Student: The target is small ribosomal subunit protein bS6 from Fusobacteriales.

Target sequence: MRKYEIMYIINPTVLEEGREELVNQVNALLTSNGATIAKTEKWGERKLAYPIDKKKSGFYVLTTFEIDGTKLAEVESKLNIMESVMRYIVVKQD

Starting minibinder sequence: GPPTPEDREIRRKVRVQLVRIRRKHERASPKKVLAAAHIFFFIALTPDHPEAVALIREFDALLKRPNPNAVSAAAIRDILNRAIAVVDQ

Computed backbone of the complex, before any changes:
């Protein structure tokens, strides 16, 4: 088990209720793969330095978790098909 | 325009992440380091901050190279130092 962070950007067309559902969906994806969630921080809606998927803003979420690193490929494969997640990065925390 | 209190709070959080990435950058592939730093720096500043936009384009250029993993540790430290300095403004 190792500590990781994921920063992901939610499509700005998703309204507040849907954002909460998406945050829960990402956390459930992590926990269904054996992760323990330490913290979820909503950094809020921010203007993007340049457009992503023709959007000029996005909603940023940072989640800190522990997981067996061999499970990350499965997690990322599922994130790649989540349409409302415009971009994400998983960073090892040490 | 001048940073709002919310902008300053986000910059402080991003600074923490960039400093952590800089401290351990030789423990990960250069491409992963650049991608992580890029996404955190990308959210720190608005598009009306031309120094930040220019630096974001430098991250893009490094990541678009045929082999981003060949970017030297010195070059990575340099761009991370400059990103932290922009965030500190």
């Amino acid at each position: 088990m190792r500590k990781y962070e994921i920063m992901y950007i939610i499509n700005p067309t998703v309204l507040e209720e849907g954002r909460e559902e998406l945050v829960n969906q990402v956390n459930a994806l992590l926990t269904s793969n054996g992760a323990t969630i330490a913290k979820t921080e909503k950094w809020g809606e921010r203007k993007l330095a340049y457009p992503i998927d023709k959007k000029k803003s996005g909603f940023y979420v940072l989640t800190t978790f522990e997981i067996d690193g061999t499970k990350l490929a499965e997690v990322e494969s599922k994130l790649n098909i989540m349409e409302s997640v415009m971009r994400y990065i998983v960073v090892k925390q040490d | 325009g001048p940073p709002t209190p919310e902008d300053r709070e986000i910059r402080r959080k991003v600074r923490v992440q960039l400093v952590r990435i800089r401290r351990k950058h030789e423990r990960a592939s250069p491409k992963k380091v650049l991608a992580a730093a890029h996404i955190f720096f990308f959210i720190a500043l608005t598009p009306d901050h031309p120094e930040a936009v220019a630096l974001i384009r430098e991250f893009d250029a490094l990541l678009k190279r045929p082999n981003p993993n060949a970017v030297s540790a010195a070059a990575i430290r340099d761009i991370l130092n400059r990103a932290i300095a922009v965030v500190d403004q």

Tutor: All the structures and effects here are computed predictions, judged at the binding interface, rather than measurements.

Student: Does making Q17I, K24R and H38V in the binder favour or disfavour binding?

Tutor: It is predicted to do neither, so we keep the starting design. In helix 1, R24 hydrogen-bonds to the backbone of target D94 instead of K92 and Q93, while position 17 stays marginal. In helix 2, V38 loses histidine's hydrogen bond to target Y50, suggesting that bond is dispensable or compensated.

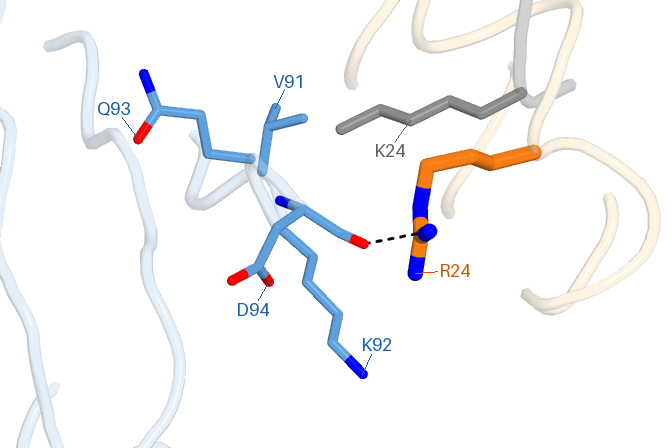
K24R beside target K92, Q93 and D94, with the old side chain gray, the new one orange and target residues blue. Only one of the repeated predictions is pictured each time, with dashes for its possible hydrogen bonds; the text follows the consensus of the predictions, so the two can differ.

Student: Would K13R with K24G hurt the binder's grip?

Tutor: Yes, it is expected to weaken binding. R13 still rests on target W43 and gains a salt bridge to target E5, but binder R20 loses its own bridge to E5. G24 gives up lysine's hydrogen bonds to the target backbone, and glycine may also loosen the helix.

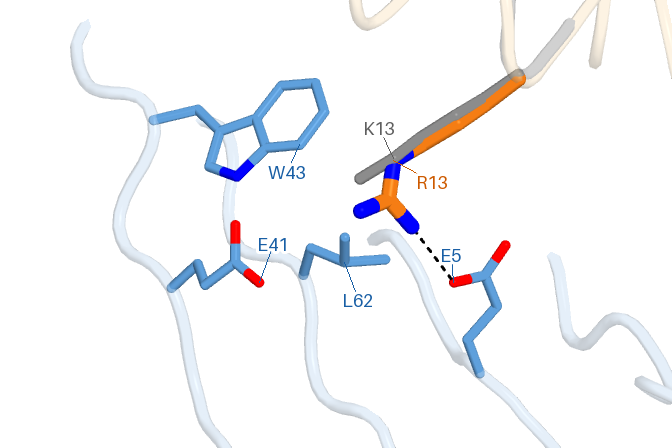
K13R near target E5, W43 and L62, with the old binder laid onto the new pose.

Student: Is D7Q with L45Q an upgrade?

Tutor: No, a predicted downgrade. Binder D7 forms a salt bridge with target R46, which neutral glutamine cannot reproduce, while loop residue L45 only grazes the target. The lost charge is a plausible cause, but the mutant cannot be placed reliably.

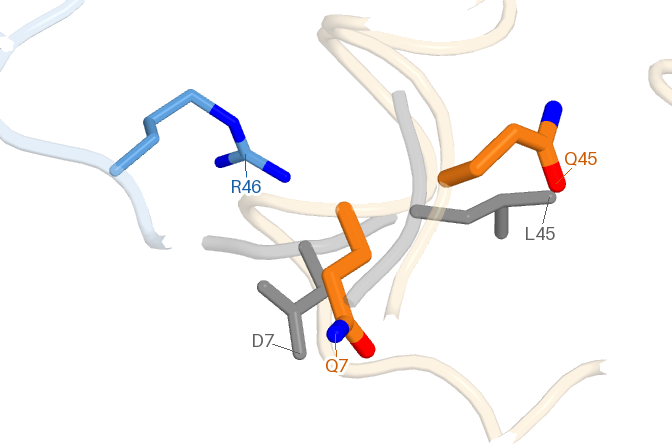
D7Q and L45Q with target R46.

Student: How do A36T, H38Q and A74E affect binding?

Tutor: Predicted binding is about the same, so they are not kept. T36 sits more fully against target V91 than alanine does, whereas Q38 loses the hydrogen bond to target Y50, and these changes may cancel. Position 74, in helix 4, makes no lasting contact either way.

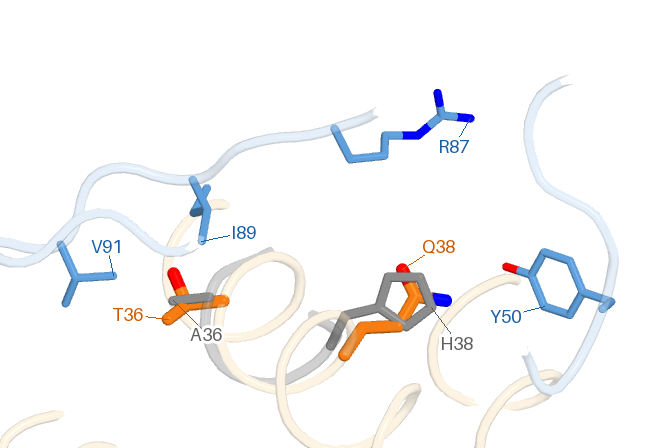
H38Q and A36T near target Y50, I89 and V91.

Student: Would the I10A, R20M mutant loosen the binder's hold?

Tutor: Yes, modelled binding is far weaker, with no dependable pose. In the starting design, I10 lies against target W43 and R46, and R20 pairs with target E5. Alanine removes hydrophobic bulk and methionine removes a charge, but this mutant cannot separate their effects.

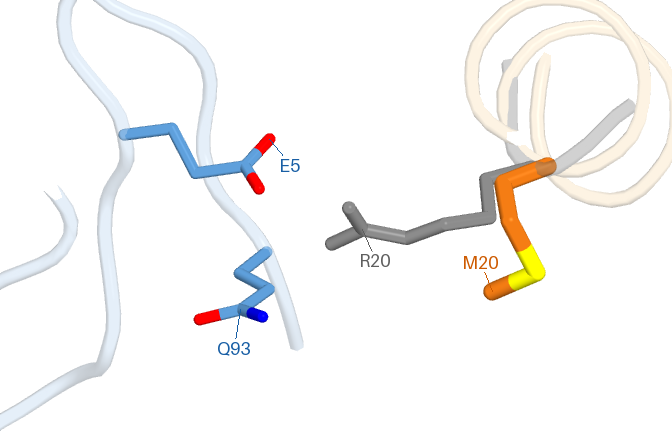
R20M near target E5 and Q93, with the mutant laid onto the earlier design's pose.

Student: Are K13Y, A36F and F40N an improvement?

Tutor: No, a large predicted downgrade. Binder F40 normally nestles among target M7, W43 and L62, a hydrophobic patch that probably suits small, polar asparagine poorly. The other substitutions put bulky rings where K13 meets target W43 and A36 skims target I89 and V91. The new contacts are too uncertain to assign blame.

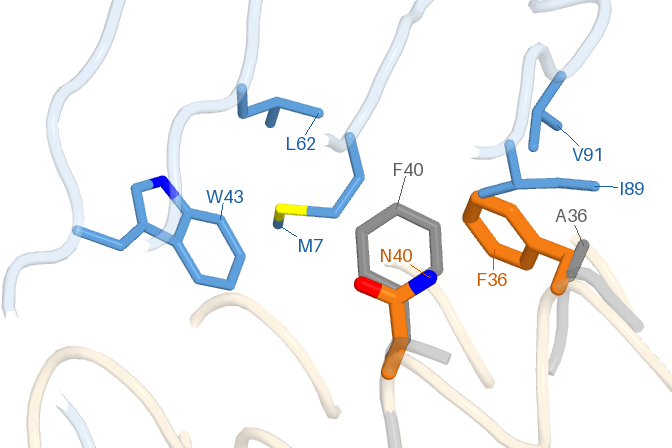
F40N and A36F near target M7, W43, L62 and I89, with the mutant laid onto the earlier design's pose.

Student: Do A36M, H38Y and F42Y favour or disfavour binding?

Tutor: They disfavour it in the prediction. Binder F42 fits against the target loop at L48, A49, Y50 and I52, and binder H38 hydrogen-bonds to that Y50. All three replacements are larger, so helix 2 may become crowded, though there is no trustworthy pose to confirm it.

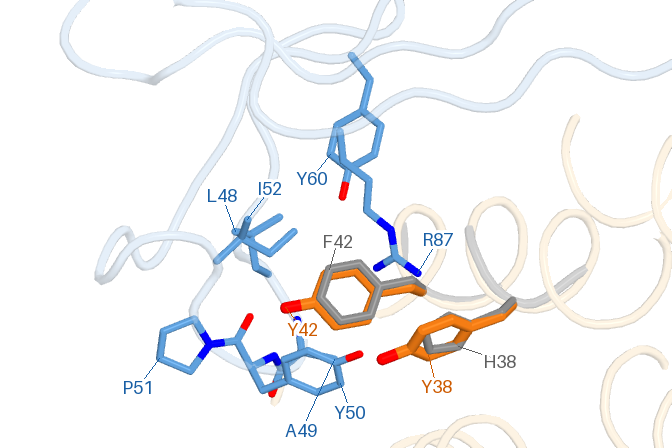
F42Y and H38Y by target L48, A49, Y50 and I52, with the mutant laid onto the earlier design's pose.

Student: Would F42I with A44L hurt the grip?

Tutor: Yes, computed binding weakens. I42 only brushes the target loop that phenylalanine covers, and L44 loses alanine's faint contact with target R46. Binder I43 also loses its backbone hydrogen bond to R46. A short, branched side chain seems a poor substitute for the broad ring.

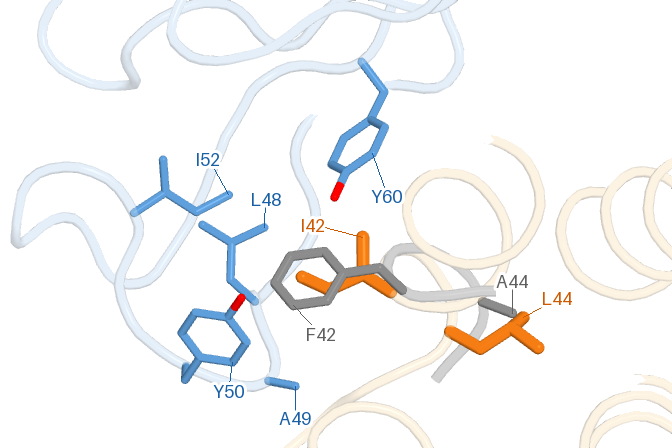
F42I and A44L with target L48, A49, Y50 and I52.

Student: Is I10V with V14L a step up?

Tutor: No, a predicted step down. Valine shortens the side chain lying on target W43 and R46, while leucine enlarges one that just reaches W43. The fit around that tryptophan may be sensitive to shape, but the mutant's placement is unresolved.

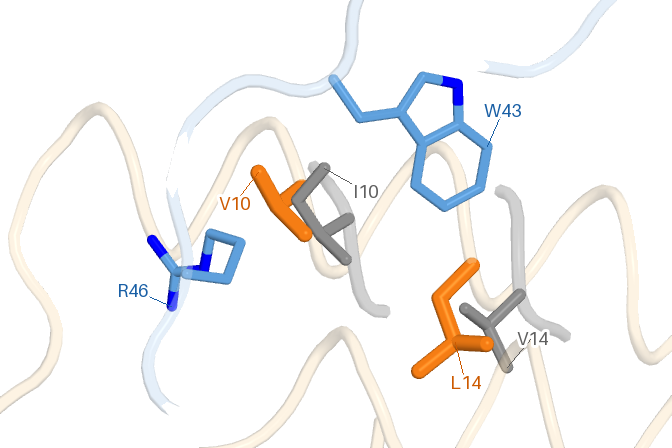
I10V and V14L beside target W43 and R46.

Student: What do K24R, A28E and H32 in place of lysine, K32H, do for binding?

Tutor: They strongly favour predicted binding, and this becomes the best design so far. Binder A28 and K32 have no stable contacts, whereas E28 forms a salt bridge with target K92, and H32 touches target I89 and hydrogen-bonds to the backbone of V90. R24 again reaches target D94, despite the nearby positive charges of target R2 and K92. Since K24R also appears in a neutral mutant, the two new anchors are the likelier cause, although neither is tested alone.

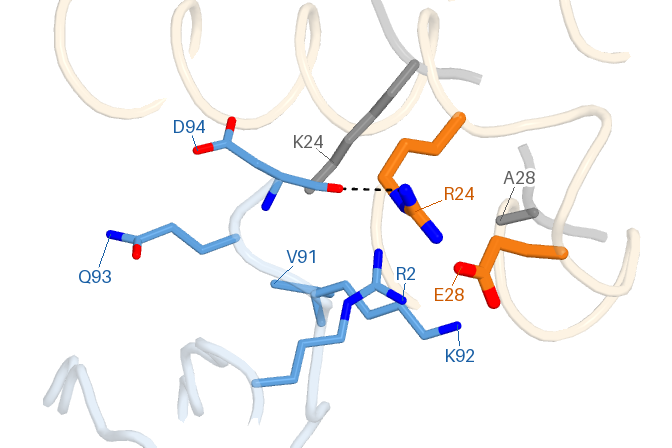
K24R and A28E near target R2, K92 and D94.

Student: On that new background, would Q17A, A36M and D60L weaken the hold?

Tutor: Yes, the predicted loss is large, and no clear pose emerges. In the best design so far, Q17 hydrogen-bonds to target E5 and D60, in helix 3, to target Y50. Neither replacement side chain can do that. Methionine may also be too long where binder A36 now meets target I89.

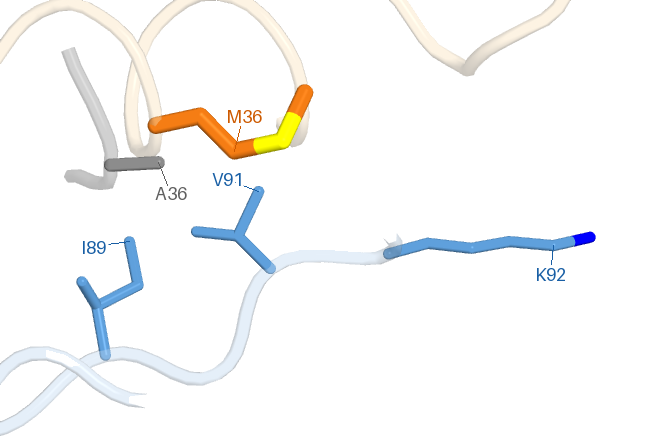
A36M beside target I89, V91 and K92.

Student: Is E6Q with K13Y an upgrade?

Tutor: No, a steep downgrade in modelled binding. Binder K13 loses its salt bridge to target E41, and R20 its bridge to target E5. Yet Y13 spreads over target E5, M7, W43 and L62, and the formerly peripheral position 6 gains a hydrogen bond to the W43 backbone. The lost bridges may matter, but the contacts do not readily explain so large a drop.

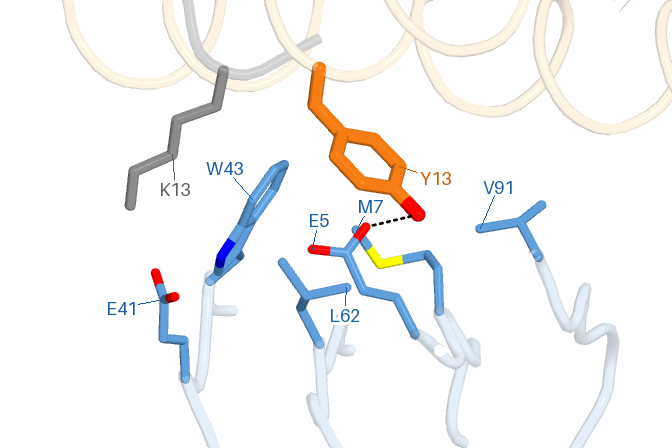
K13Y among target E5, M7, E41, W43 and L62.

Student: Do E6Y and A36F favour or disfavour binding?

Tutor: They are predicted to disfavour it heavily. Binder E6 has only glancing contact with target R46, whereas A36 sits directly against target I89. A ring at 36 could push helix 2 off the target's strands, though that is an inference without a reliable pose.

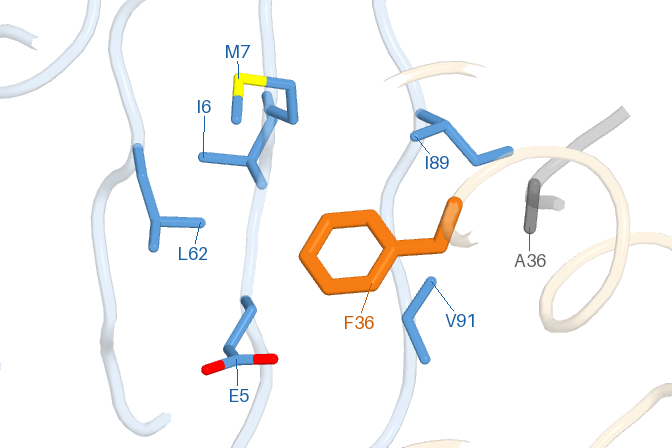
A36F near target M7, L62, I89 and V91.

Student: Would Q17R with L45Y hurt the binder's grip?

Tutor: No, it is expected to improve it greatly, and both join the best design so far. R17 turns glutamine's hydrogen bond with target E5 into a salt bridge. Y45, like leucine, only skims the target, although binder P47 gains contact with target A49. The charge pairing is an attractive explanation, but either substitution could contribute.

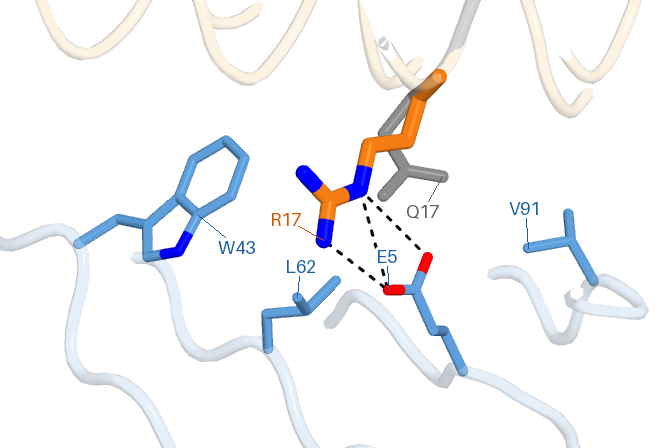
Q17R with target E5, W43, L62 and V91.

Student: Is I39W with R57H an improvement?

Tutor: No, a computed downgrade. W39 keeps isoleucine's contacts with target I9, R87 and I89 and trades Y88 for I52, while binder A36 comes off I89. H57 leans on target Y50 much as arginine does. The large indole may disturb how helix 2 is seated.

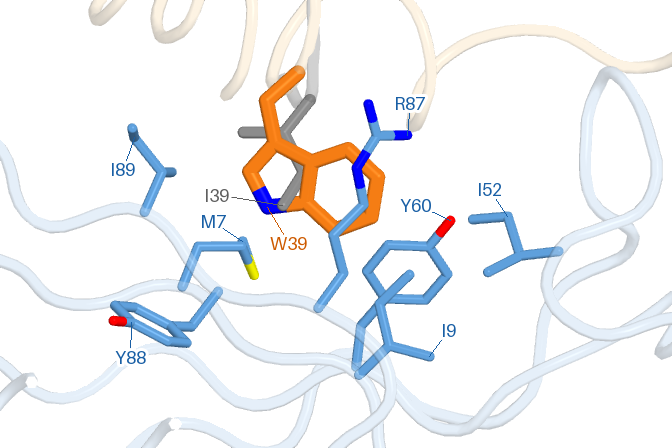
I39W among target I9, I52, R87, Y88 and I89.

Student: Do R20Q and I56Y help or hinder binding?

Tutor: They greatly hinder predicted binding. Q20 loses the salt bridge to target E5 and most of the contact with target Q93. In helix 3, Y56 keeps isoleucine's contact with target Y50 and adds A49. Either the lost interactions or the added bulk could be responsible.

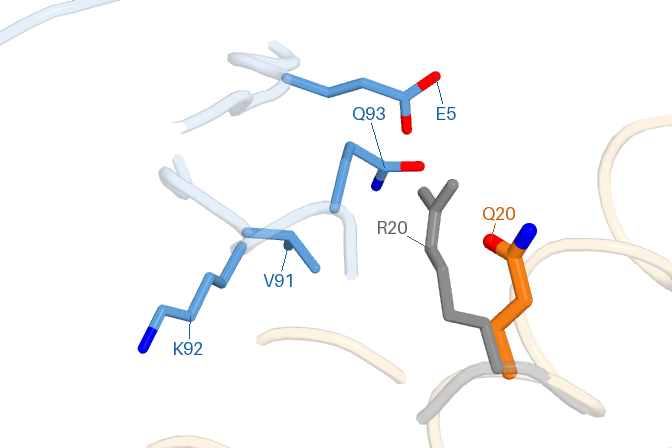
R20Q near target E5, K92 and Q93.

Student: Would the I43A, I56L mutant weaken the grip?

Tutor: No, modelled binding improves, and both are carried forward. Binder A43 stops packing against target R46 but keeps its backbone hydrogen bond there, along with its contacts to target W43 and Y60. L56 stays against target Y50 and adds a backbone hydrogen bond to it. Binder E6, V14 and I39 also gain contacts with target R46, W43 and M7 respectively, suggesting that the helices settle more snugly.

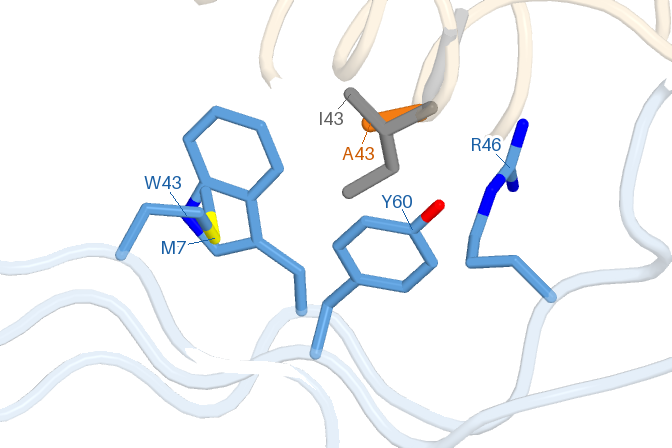
I43A among target M7, W43, R46 and Y60.

Student: Is I10L with R20V an upgrade?

Tutor: No, more of a predicted sidegrade, so neither is kept. L10 covers target W43 and R46 as isoleucine does. V20 loses the salt bridge to target E5 and the hydrogen bond to target Q93 at little apparent cost, perhaps because binder R17 still pairs with E5. That casts more suspicion on I56Y in the mutant containing R20Q.

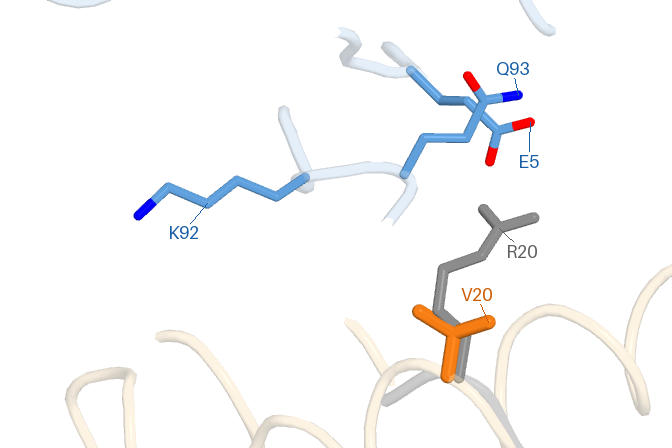
R20V beside target E5, K92 and Q93.

Student: Which design is best overall?

Tutor: The one carrying Q17R, K24R, A28E, K32H, I43A, L45Y and I56L. It has a confidently modelled interface and is predicted to bind far better than the start.

Its sequence: GPPTPEDREIRRKVRVRLVRIRRRHERESPKHVLAAAHIFFFAAYTPDHPEAVALLREFDALLKRPNPNAVSAAAIRDILNRAIAVVDQ

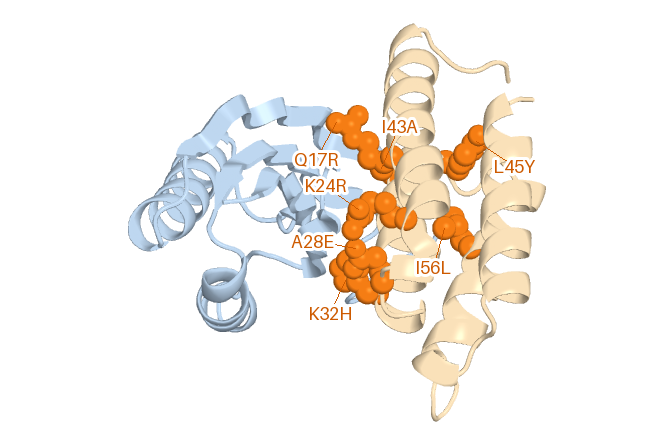
The final complex, with the target pale blue, the binder pale orange and the side chains that differ from the start as orange spheres.

Student: What does this target want from a binder?

Tutor: The predictions favour a hydrophobic face on helix 2, with I39 and F40 on the target's strands around M7, and the F42 ring against the target's Y50 loop. Small residues suit binder positions 36 and 43. Binder position 10 seems to need isoleucine or leucine against target W43, while binder L56 and D60 engage target Y50.

Around that core, they favour complementary charges: binder E6 and D7 for target R46, binder K13 for target E41, binder R17 for target E5, and binder E28 for target K92. Binder R24 and H32 add hydrogen bonds to the backbone near the target's C-terminus, while binder R20 and H38 appear more replaceable.

They argue against bulky residues at binder positions 36, 39 and 56, smaller ones at 10 and 42, a polar residue at 40, tyrosine at 13 and glycine at 24. Every mutant combines substitutions, so each of these preferences remains an inference.